Shaping a nanobody against repressor protein CI

The target is repressor protein CI from an unclassified member of the Caudoviricetes, the tailed phages, and the sequence used here may be just one domain of it. Its binding site combines helical and loop residues, with small nonpolar side chains lying among charged and polar ones.

Target sequence: MAKTELPNEIKTTGDRIRVARVNAGMSQIALAKAAGTSQDRISSIETGRNVPTVAVLSRIADALGVQISNLI

Starting nanobody: QVQLQESGGGLVQAGGSLRLSCAASGTTVSIHTMGWYRQAPGKERELVAGITRRGSTFYADSVKGRFTISRDNAKNTVYLQMNSLKPEDTAVYYCAVIGGGRGSVLDVRLYWGQGTQVTVSS

Structure prediction before any mutation:
């Protein structure tokens, strides 16, 4: 369901994570495992309900093959 | 141009082992997050294992403890050691560059090769 997961606009760190994740062909579960966190945490981060720590954001960036600066 | 060539697939009995190789050219595997994906007939492609540029590894639950991703930077090659194979592991396996290099999140993509068939008989 890649198209239905993409945000209409890319405004937030969460939006950027979701776009990068979908483009990488990863589920939220897969990204969570790569970043050492839970699917619920990834979902919250993508929707903007939680702000990731620098450590979590760094692991997310590594898993997605992007720089942390591309997510903020 | 980036090229990825998978090898090492084949037919194996359940409980057996295979080692897949992914030789890269046109890029250096150590600067990317590299992944192995698989696609079984009638199913969506799924991430099986990944290794970040810093060497951290991650796995799908379905293969954790049985599969090990690694890389040999001198040979510019990524490996997937597959042990305790099950018929459910039957799929075409693809090596991939995650992120497609460096840049914005809009540039994130998968570069992947032609794949190598793994068939596990019961």
């Amino acid at each position: 369901m890649a198209k239905t997961e993409l945000p209409n606009e890319i405004k937030t760190t969460g939006d950027r994570i979701r776009v990068a994740r979908v483009n990488a062909g990863m589920s939220q579960i897969a990204l969570a495992k790569a970043a050492g966190t839970s699917q619920d945490r990834i979902s919250s981060i993508e929707t903007g309900r939680n702000v990731p720590t620098v450590a979590v954001l760094s692991r997310i960036a590594d898993a997605l093959g992007v720089q942390i600066s591309n997510l903020i | 141009q980036v090229q990825l060539q998978e090898s090492g697939g084949g037919l194996v009995q359940a409980g057996g082992s295979l080692r897949l190789s992914c030789a890269a050219s046109g890029t250096t595997v150590s600067i990317h997050t590299m992944g192995w994906y698989r696609q079984a007939p009638g199913k969506e492609r799924e991430l099986v294992a990944g290794i970040t540029r810093r060497g951290s590894t991650f796995y799908a639950d379905s293969v954790k403890g049985r599969f090990t991703i690694s890389r040999d930077n001198a040979k510019n090659t990524v490996y997937l050691q597959m042990n305790s194979l099950k018929p459910e592991d039957t799929a075409v396996y693809y090596c991939a560059v995650i992120g497609g290099g460096r840049g914005s999140v809009l540039d994130v993509r998968l570069y992947w090769g032609q794949g190598t068939q793994v068939t596990v008989s019961s």

Residues are numbered sequentially along each chain, without an antibody numbering scheme. All structures and binding outcomes described here are computed, and none has been measured.

In the starting model, the nanobody's CDR2 loop forms salt bridges from R53 and R54 to target D62 and rests F58 against target M26 and A34. From CDR3, I98 lies against target M26 and L64, while V105, L106, V108 and L110 cover a patch that includes target I10, V19, A20 and A24. Framework D61 pairs with target K33. Each round applies nanobody edits to the running best, which at first is this design.

Round 1 makes T52S/I98G/G99W/R102K, and predicted affinity falls sharply. The variant cannot be placed reliably on the target. Glycine removes the side chain with which I98 met target M26 and L64, while tryptophan adds bulk beside target L64 and G65. Either could disrupt the fit, as could shortening T52 next to target D62. The starting design stays.

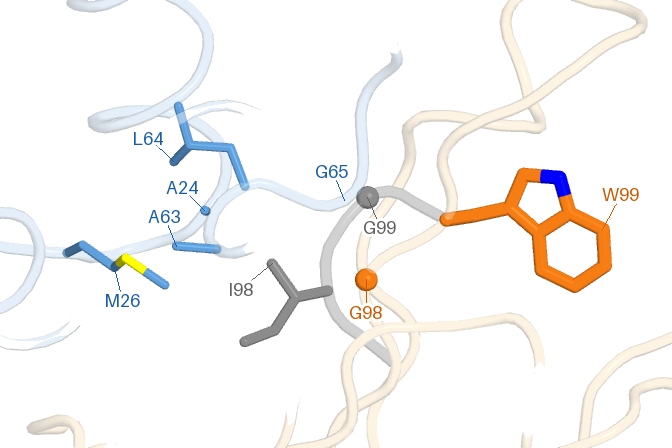
I98G and G99W are laid onto the earlier pose near target M26, L64 and G65, with old side chains gray, new ones orange and target residues blue. Dashes in these pictures mark polar contacts in a single prediction; the discussion ignores those that don't recur across predictions.

Round 2 tries I98L/V108I. Predicted affinity again drops steeply, leaving no dependable pose. Both edits preserve hydrophobic character, but leucine moves the branch point of the side chain facing target M26 and L64, and isoleucine adds a carbon against target A20, N23 and A24. Shape may matter closely at one or both positions.

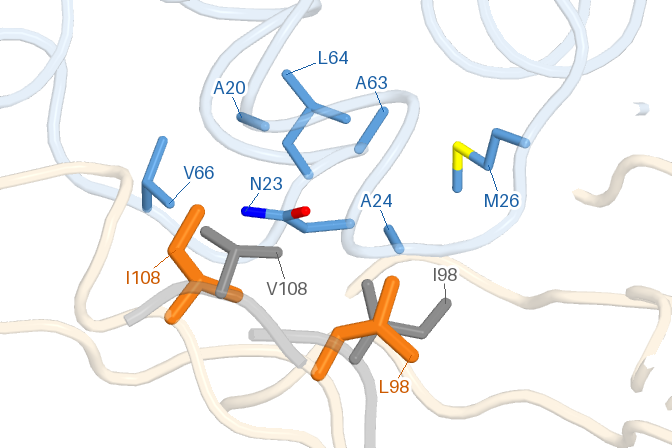
V108I and I98L are shown with target A20, N23, A24, M26 and L64.

With R53P/S56I/Y59P/G103R in round 3, predicted affinity rises. P53 gives up a salt bridge to target D62, but I56 packs against target A34, where serine had no steady contact. The backbone of P59 hydrogen-bonds to target K33, and nanobody F58 extends its contacts to target A30 and K33. R103, like the glycine before it, only grazes target N70. Better seating of CDR2 plausibly outweighs the lost charge pair, though no single edit can be credited. This variant becomes the running best.

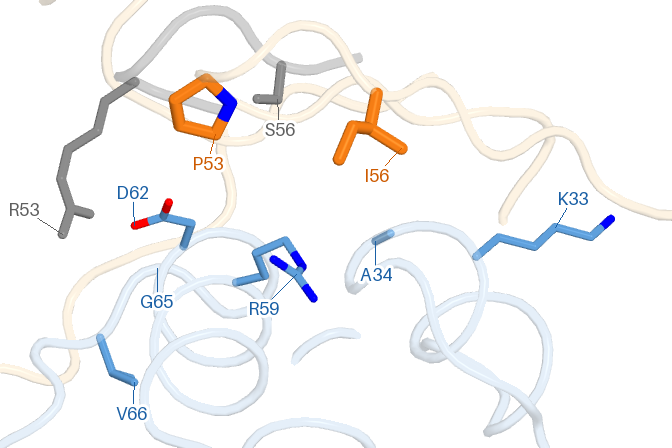
R53P and S56I are shown with target K33, A34, R59 and D62.

Round 4 introduces P53L/F58R/G99D/G101L, and predicted affinity falls so far that no clear binding mode remains. Arginine replaces a ring that lay across target M26, A30, K33 and A34. The edits also put side chains on two CDR3 glycines near target G65 and free the backbone at position 53, so several causes are possible.

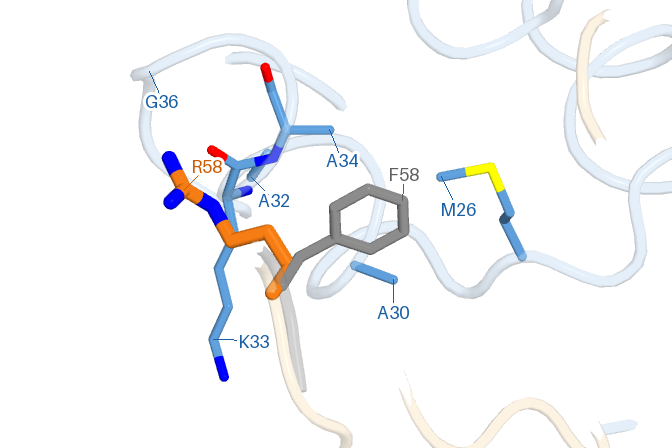
F58R is laid onto the earlier pose beside target M26, A30, K33 and A34.

Round 5 tests F58S/R103T, with a large fall in predicted affinity and no trustworthy pose. R103 had only a marginal contact with target N70, whereas F58 covered a broad, largely nonpolar patch. Serine is too small and polar to do the same, making it the likelier cause.

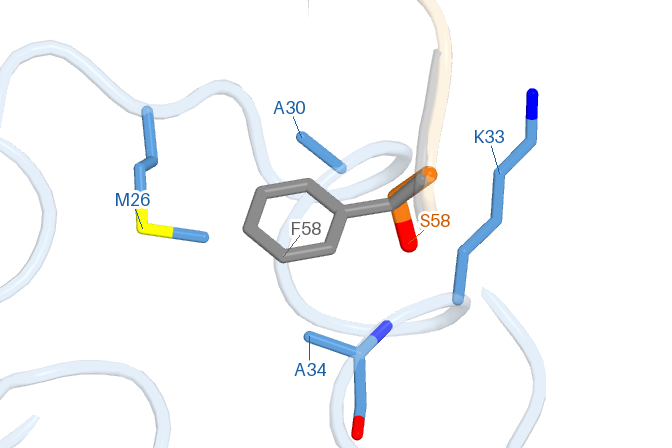
F58S is placed on the earlier pose with target M26, A30, K33 and A34.

In round 6, I56V/F58L/R102I/L110V lowers predicted affinity sharply, and the placement of the nanobody is again uncertain. Side chains shrink at positions 56 and 58, both against target A34, and at position 110 near target A24. Hydrophobicity alone may not replace the reach of the larger residues, although the loss of charge at 102 could also contribute.

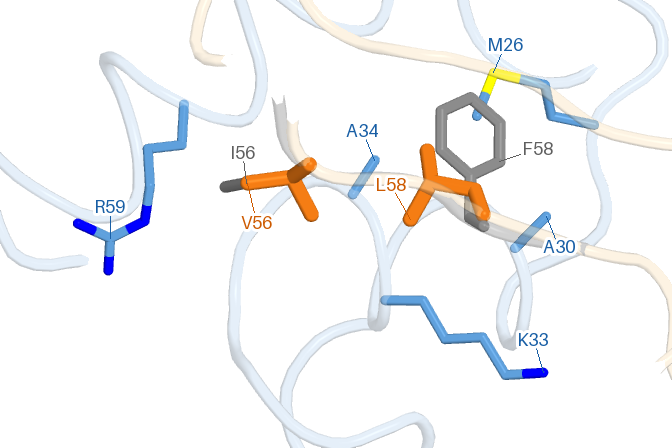
F58L and I56V are overlaid on the earlier pose near target M26, A30, K33 and A34.

Round 7 makes G100Q/R103N, and predicted affinity is essentially unchanged. Before and after, position 100 only brushes target G65 and position 103 only brushes target N70. These side chains seem to contribute little to the interface, and the round 3 design stays.

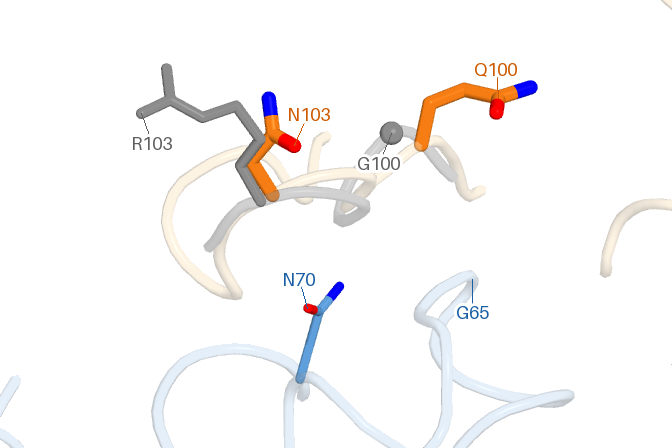
R103N and G100Q are shown with target G65 and N70.

R103V, alone in round 8, also leaves predicted affinity about level. The valine backbone forms a hydrogen bond to target N70 that arginine lacked, but this brings no clear gain, and the edit is not kept. The positive charge at 103 appears dispensable.

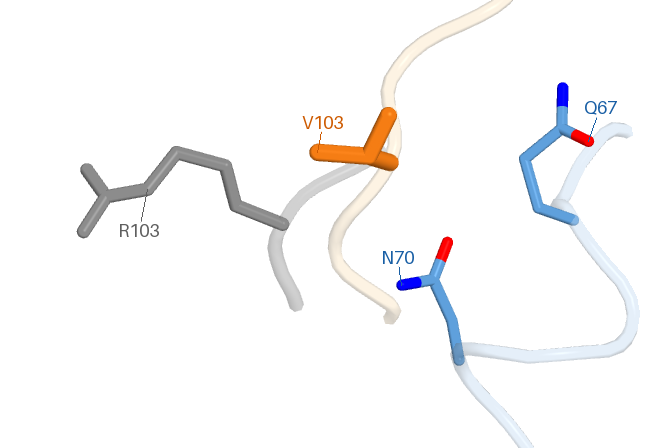
R103V is shown beside target Q67 and N70.

Round 9 tries R54K/L106T, and predicted affinity holds steady. Lysine keeps the salt bridge to target D62, losing arginine's hydrogen bond to target S58 but also its close approach to the like charge of target R59. Threonine loosens the contact with target I10, while nanobody G100 gains a backbone hydrogen bond to target G65. These changes may offset one another, and neither edit is carried forward.

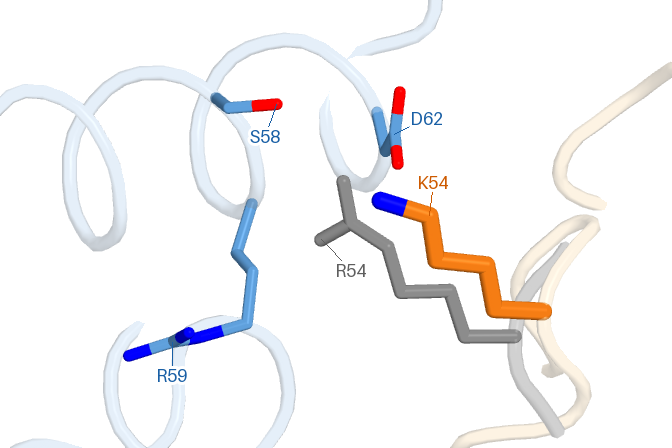
R54K is shown with target S58, R59 and D62.

After H32N/T33I/R54S/G99K in round 10, predicted affinity falls. Serine at 54 loses both the salt bridge to target D62 and the hydrogen bond to target S58. I33 packs on target A63 and L64 but lacks the hydroxyl with which threonine bonded to the backbone of target D62. Neither N32 nor K99 finds a steady partner, and nanobody I98 slips off target L64. Since lysine was tolerated at 54, losing the charge there is a reasonable suspect.

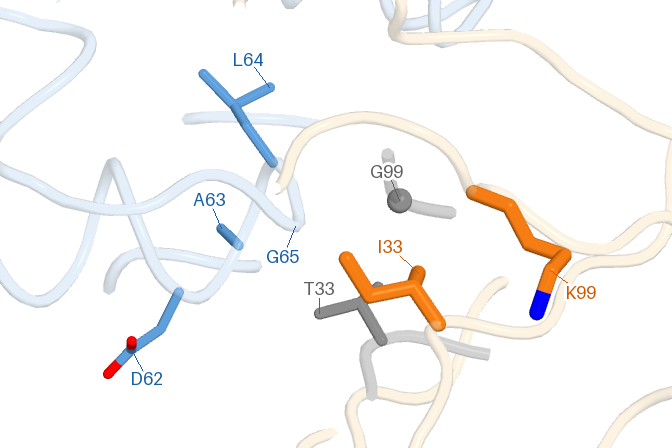
T33I and G99K are shown with target D62, A63, L64 and G65.

Round 11 makes R102K/R103Y, and predicted affinity rises. Both arginines had barely reached the target, whereas both new residues hydrogen-bond to target N70 through their backbones. Nanobody V105 gains contact with target V66 while losing a hydrogen bond to target N23. The pair may help by settling the shape of CDR3, since a backbone bond from 103 alone was not enough in round 8. Both edits join the running best.

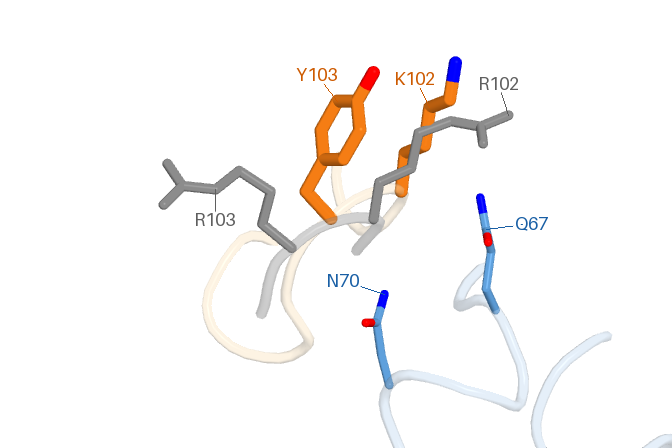
R102K and R103Y are shown with target Q67 and N70.

Round 12 introduces I56L/P59A/G101P/K102R. Predicted affinity falls steeply. Leucine makes only a glancing contact with target A34, and restoring arginine at 102 comes with loss of the backbone bond to target N70. P101 has no steady contact where glycine skirted target G65 through Q67, while A59 keeps its bond to target K33. The likely cost lies in looser CDR2 packing, a reshaped CDR3, or both.

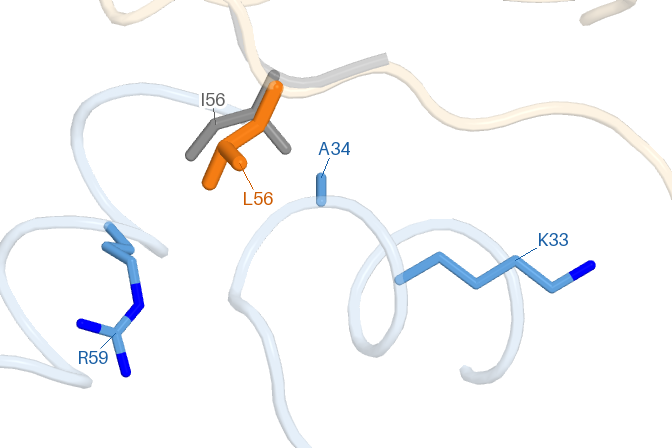
I56L is shown with target K33, A34 and R59.

Round 13 tests F58R by itself, and predicted affinity plunges, with no credible pose left. This edit alone is therefore enough to undo the modelled interface. Arginine trades the flat ring over target M26, A30 and A34 for a flexible, charged chain that target K33 may repel. The results with serine and leucine also fit a need for the ring.

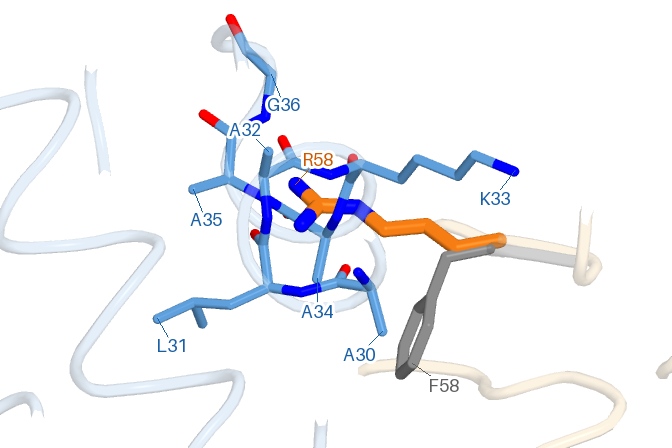
F58R is laid onto the earlier pose near target A30, K33 and A34.

In round 14, T52V/I56L/Y103E/V105D produces a large fall in predicted affinity. V52 and L56 both pack on target A34, and E103 keeps its backbone bond to target N70, though nanobody K102 loses its own. The clearest change is at 105, where valine lay against target R16, A20, V66 and N70 and aspartate barely reaches N70. A carboxylate is costly to bury and probably suits this patch poorly, even with target R16 nearby.

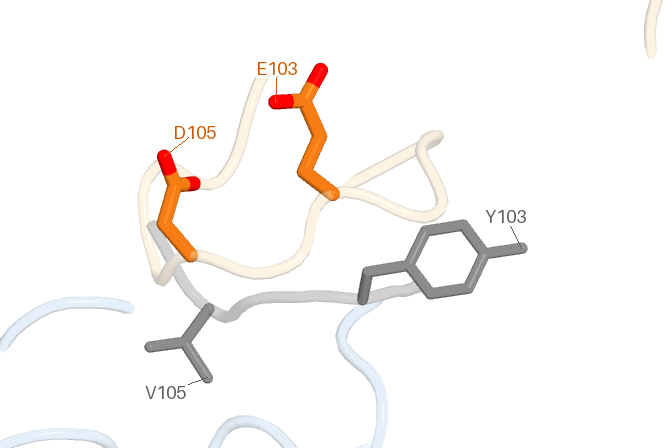
V105D and Y103E are shown with the old binder laid onto the new pose and no target residue close enough to be drawn.

Round 15 makes the single edit L110H, and predicted affinity falls. Histidine still contacts target A24, but is more polar than leucine and differently shaped. Elsewhere, despite some new contacts, nanobody T33 loses its hydrogen bond to target A63, and nanobody P59 and D61 lose their links to target K33. A small shift of the whole nanobody could account for these distant effects.

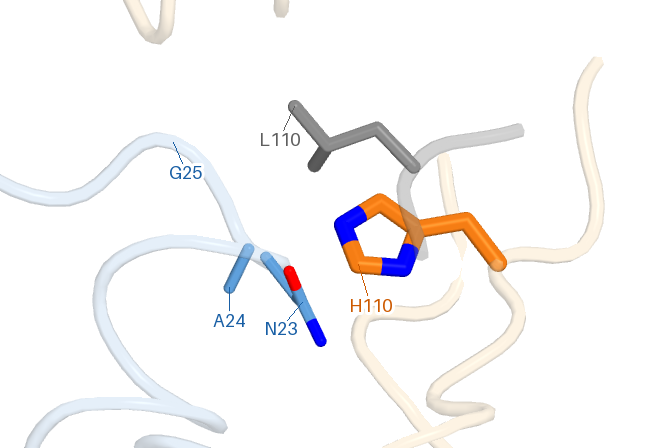
L110H is shown with target N23, A24 and G25.

With I98V in round 16, predicted affinity rises. Valine keeps isoleucine's contacts with target A24 and L64 using one carbon fewer. Nanobody V105 regains its backbone bond to target N23, nanobody R54 packs on target R59, and framework Y37 moves its hydrogen bond from target A24 to G25, while nanobody T33 loses some contact. The shorter side chain, still branched next to the backbone, may let the surfaces settle together more comfortably. The edit is carried forward.

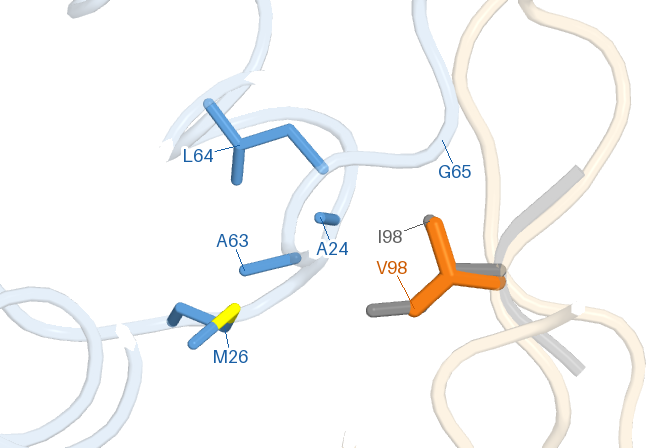
I98V is shown with target A24, M26, A63 and L64.

Round 17 tries T52L/P59A/Y103N/L106M. Predicted affinity drops sharply, and no convincing pose emerges. Leucine may crowd the space that T52 fills against target A34 and A63, and methionine changes the shape presented to target I10. The residues at 59 and 103 had bonded through their backbones, so their replacement could act through loop shape. These effects cannot be separated.

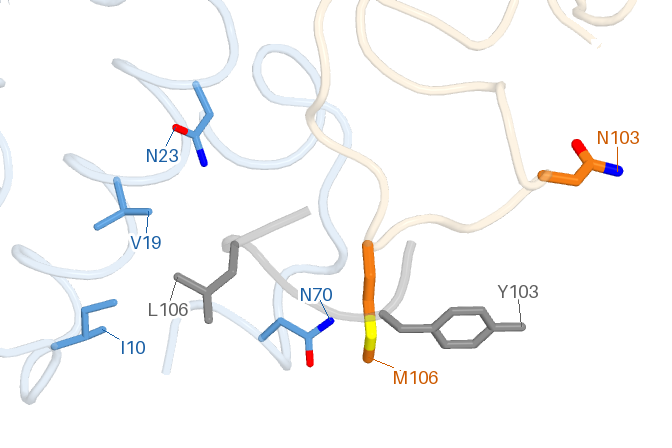
L106M and Y103N are overlaid on the earlier pose with target I10, V19, N23 and N70.

Round 18 makes P53R/L110I, and predicted affinity falls. Arginine restores the original salt bridge to target D62, and isoleucine still meets target A24. However, nanobody T52 loses contact with target A34, and nanobody V98 with target L64. As in round 3, this salt bridge seems to count for less than the surrounding fit, although the new branching at 110 may share the responsibility.

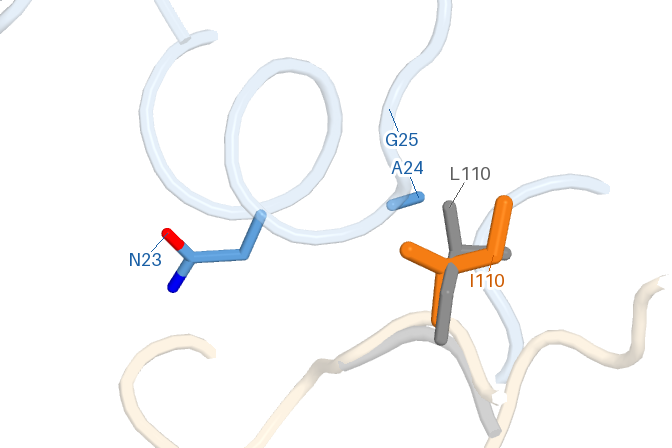
L110I is shown beside target N23, A24 and G25.

The best design overall is that of round 16, which carries R53P/S56I/Y59P/I98V/R102K/G103Y relative to the start. Its predicted affinity is far higher than the starting design's, and its interface is modelled with confidence.

Final nanobody: QVQLQESGGGLVQAGGSLRLSCAASGTTVSIHTMGWYRQAPGKERELVAGITPRGITFPADSVKGRFTISRDNAKNTVYLQMNSLKPEDTAVYYCAVVGGGKYSVLDVRLYWGQGTQVTVSS

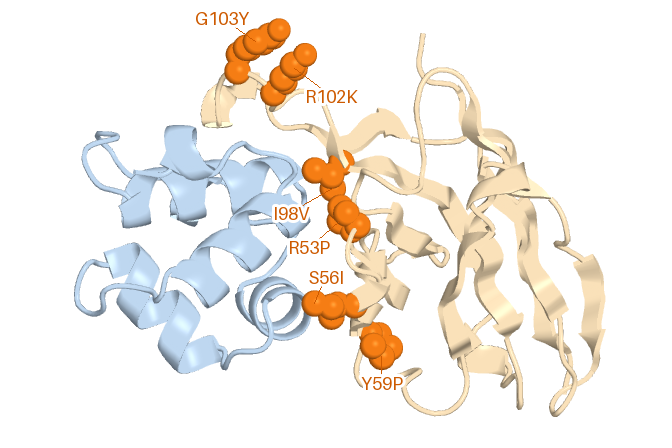
The whole final complex is shown with the target pale blue, the nanobody pale orange and side chains that differ from the start as orange spheres.

The predictions favor a binder that fits nonpolar side chains closely against this target's alanine-rich helices. The best-supported choices are phenylalanine at nanobody position 58, over target M26, A30, K33 and A34, and valine at 98, against target A24 and L64. Nanobody T52 and I56 add packing around target A34, while V105, L106, V108 and L110 cover the patch from target I10 to A24.

Around this core, the models favor a positive side chain at nanobody position 54 for target D62, and they retain nanobody D61 opposite target K33. Backbone hydrogen bonds run from nanobody P59 to target K33 and from the K102 and Y103 pair to target N70. The predictions argue against arginine at 58, histidine at 110 and, less directly, aspartate at 105 or a smaller residue at 58. They also caution against trading packing for an extra salt bridge, or assuming that leucine, isoleucine and valine are interchangeable.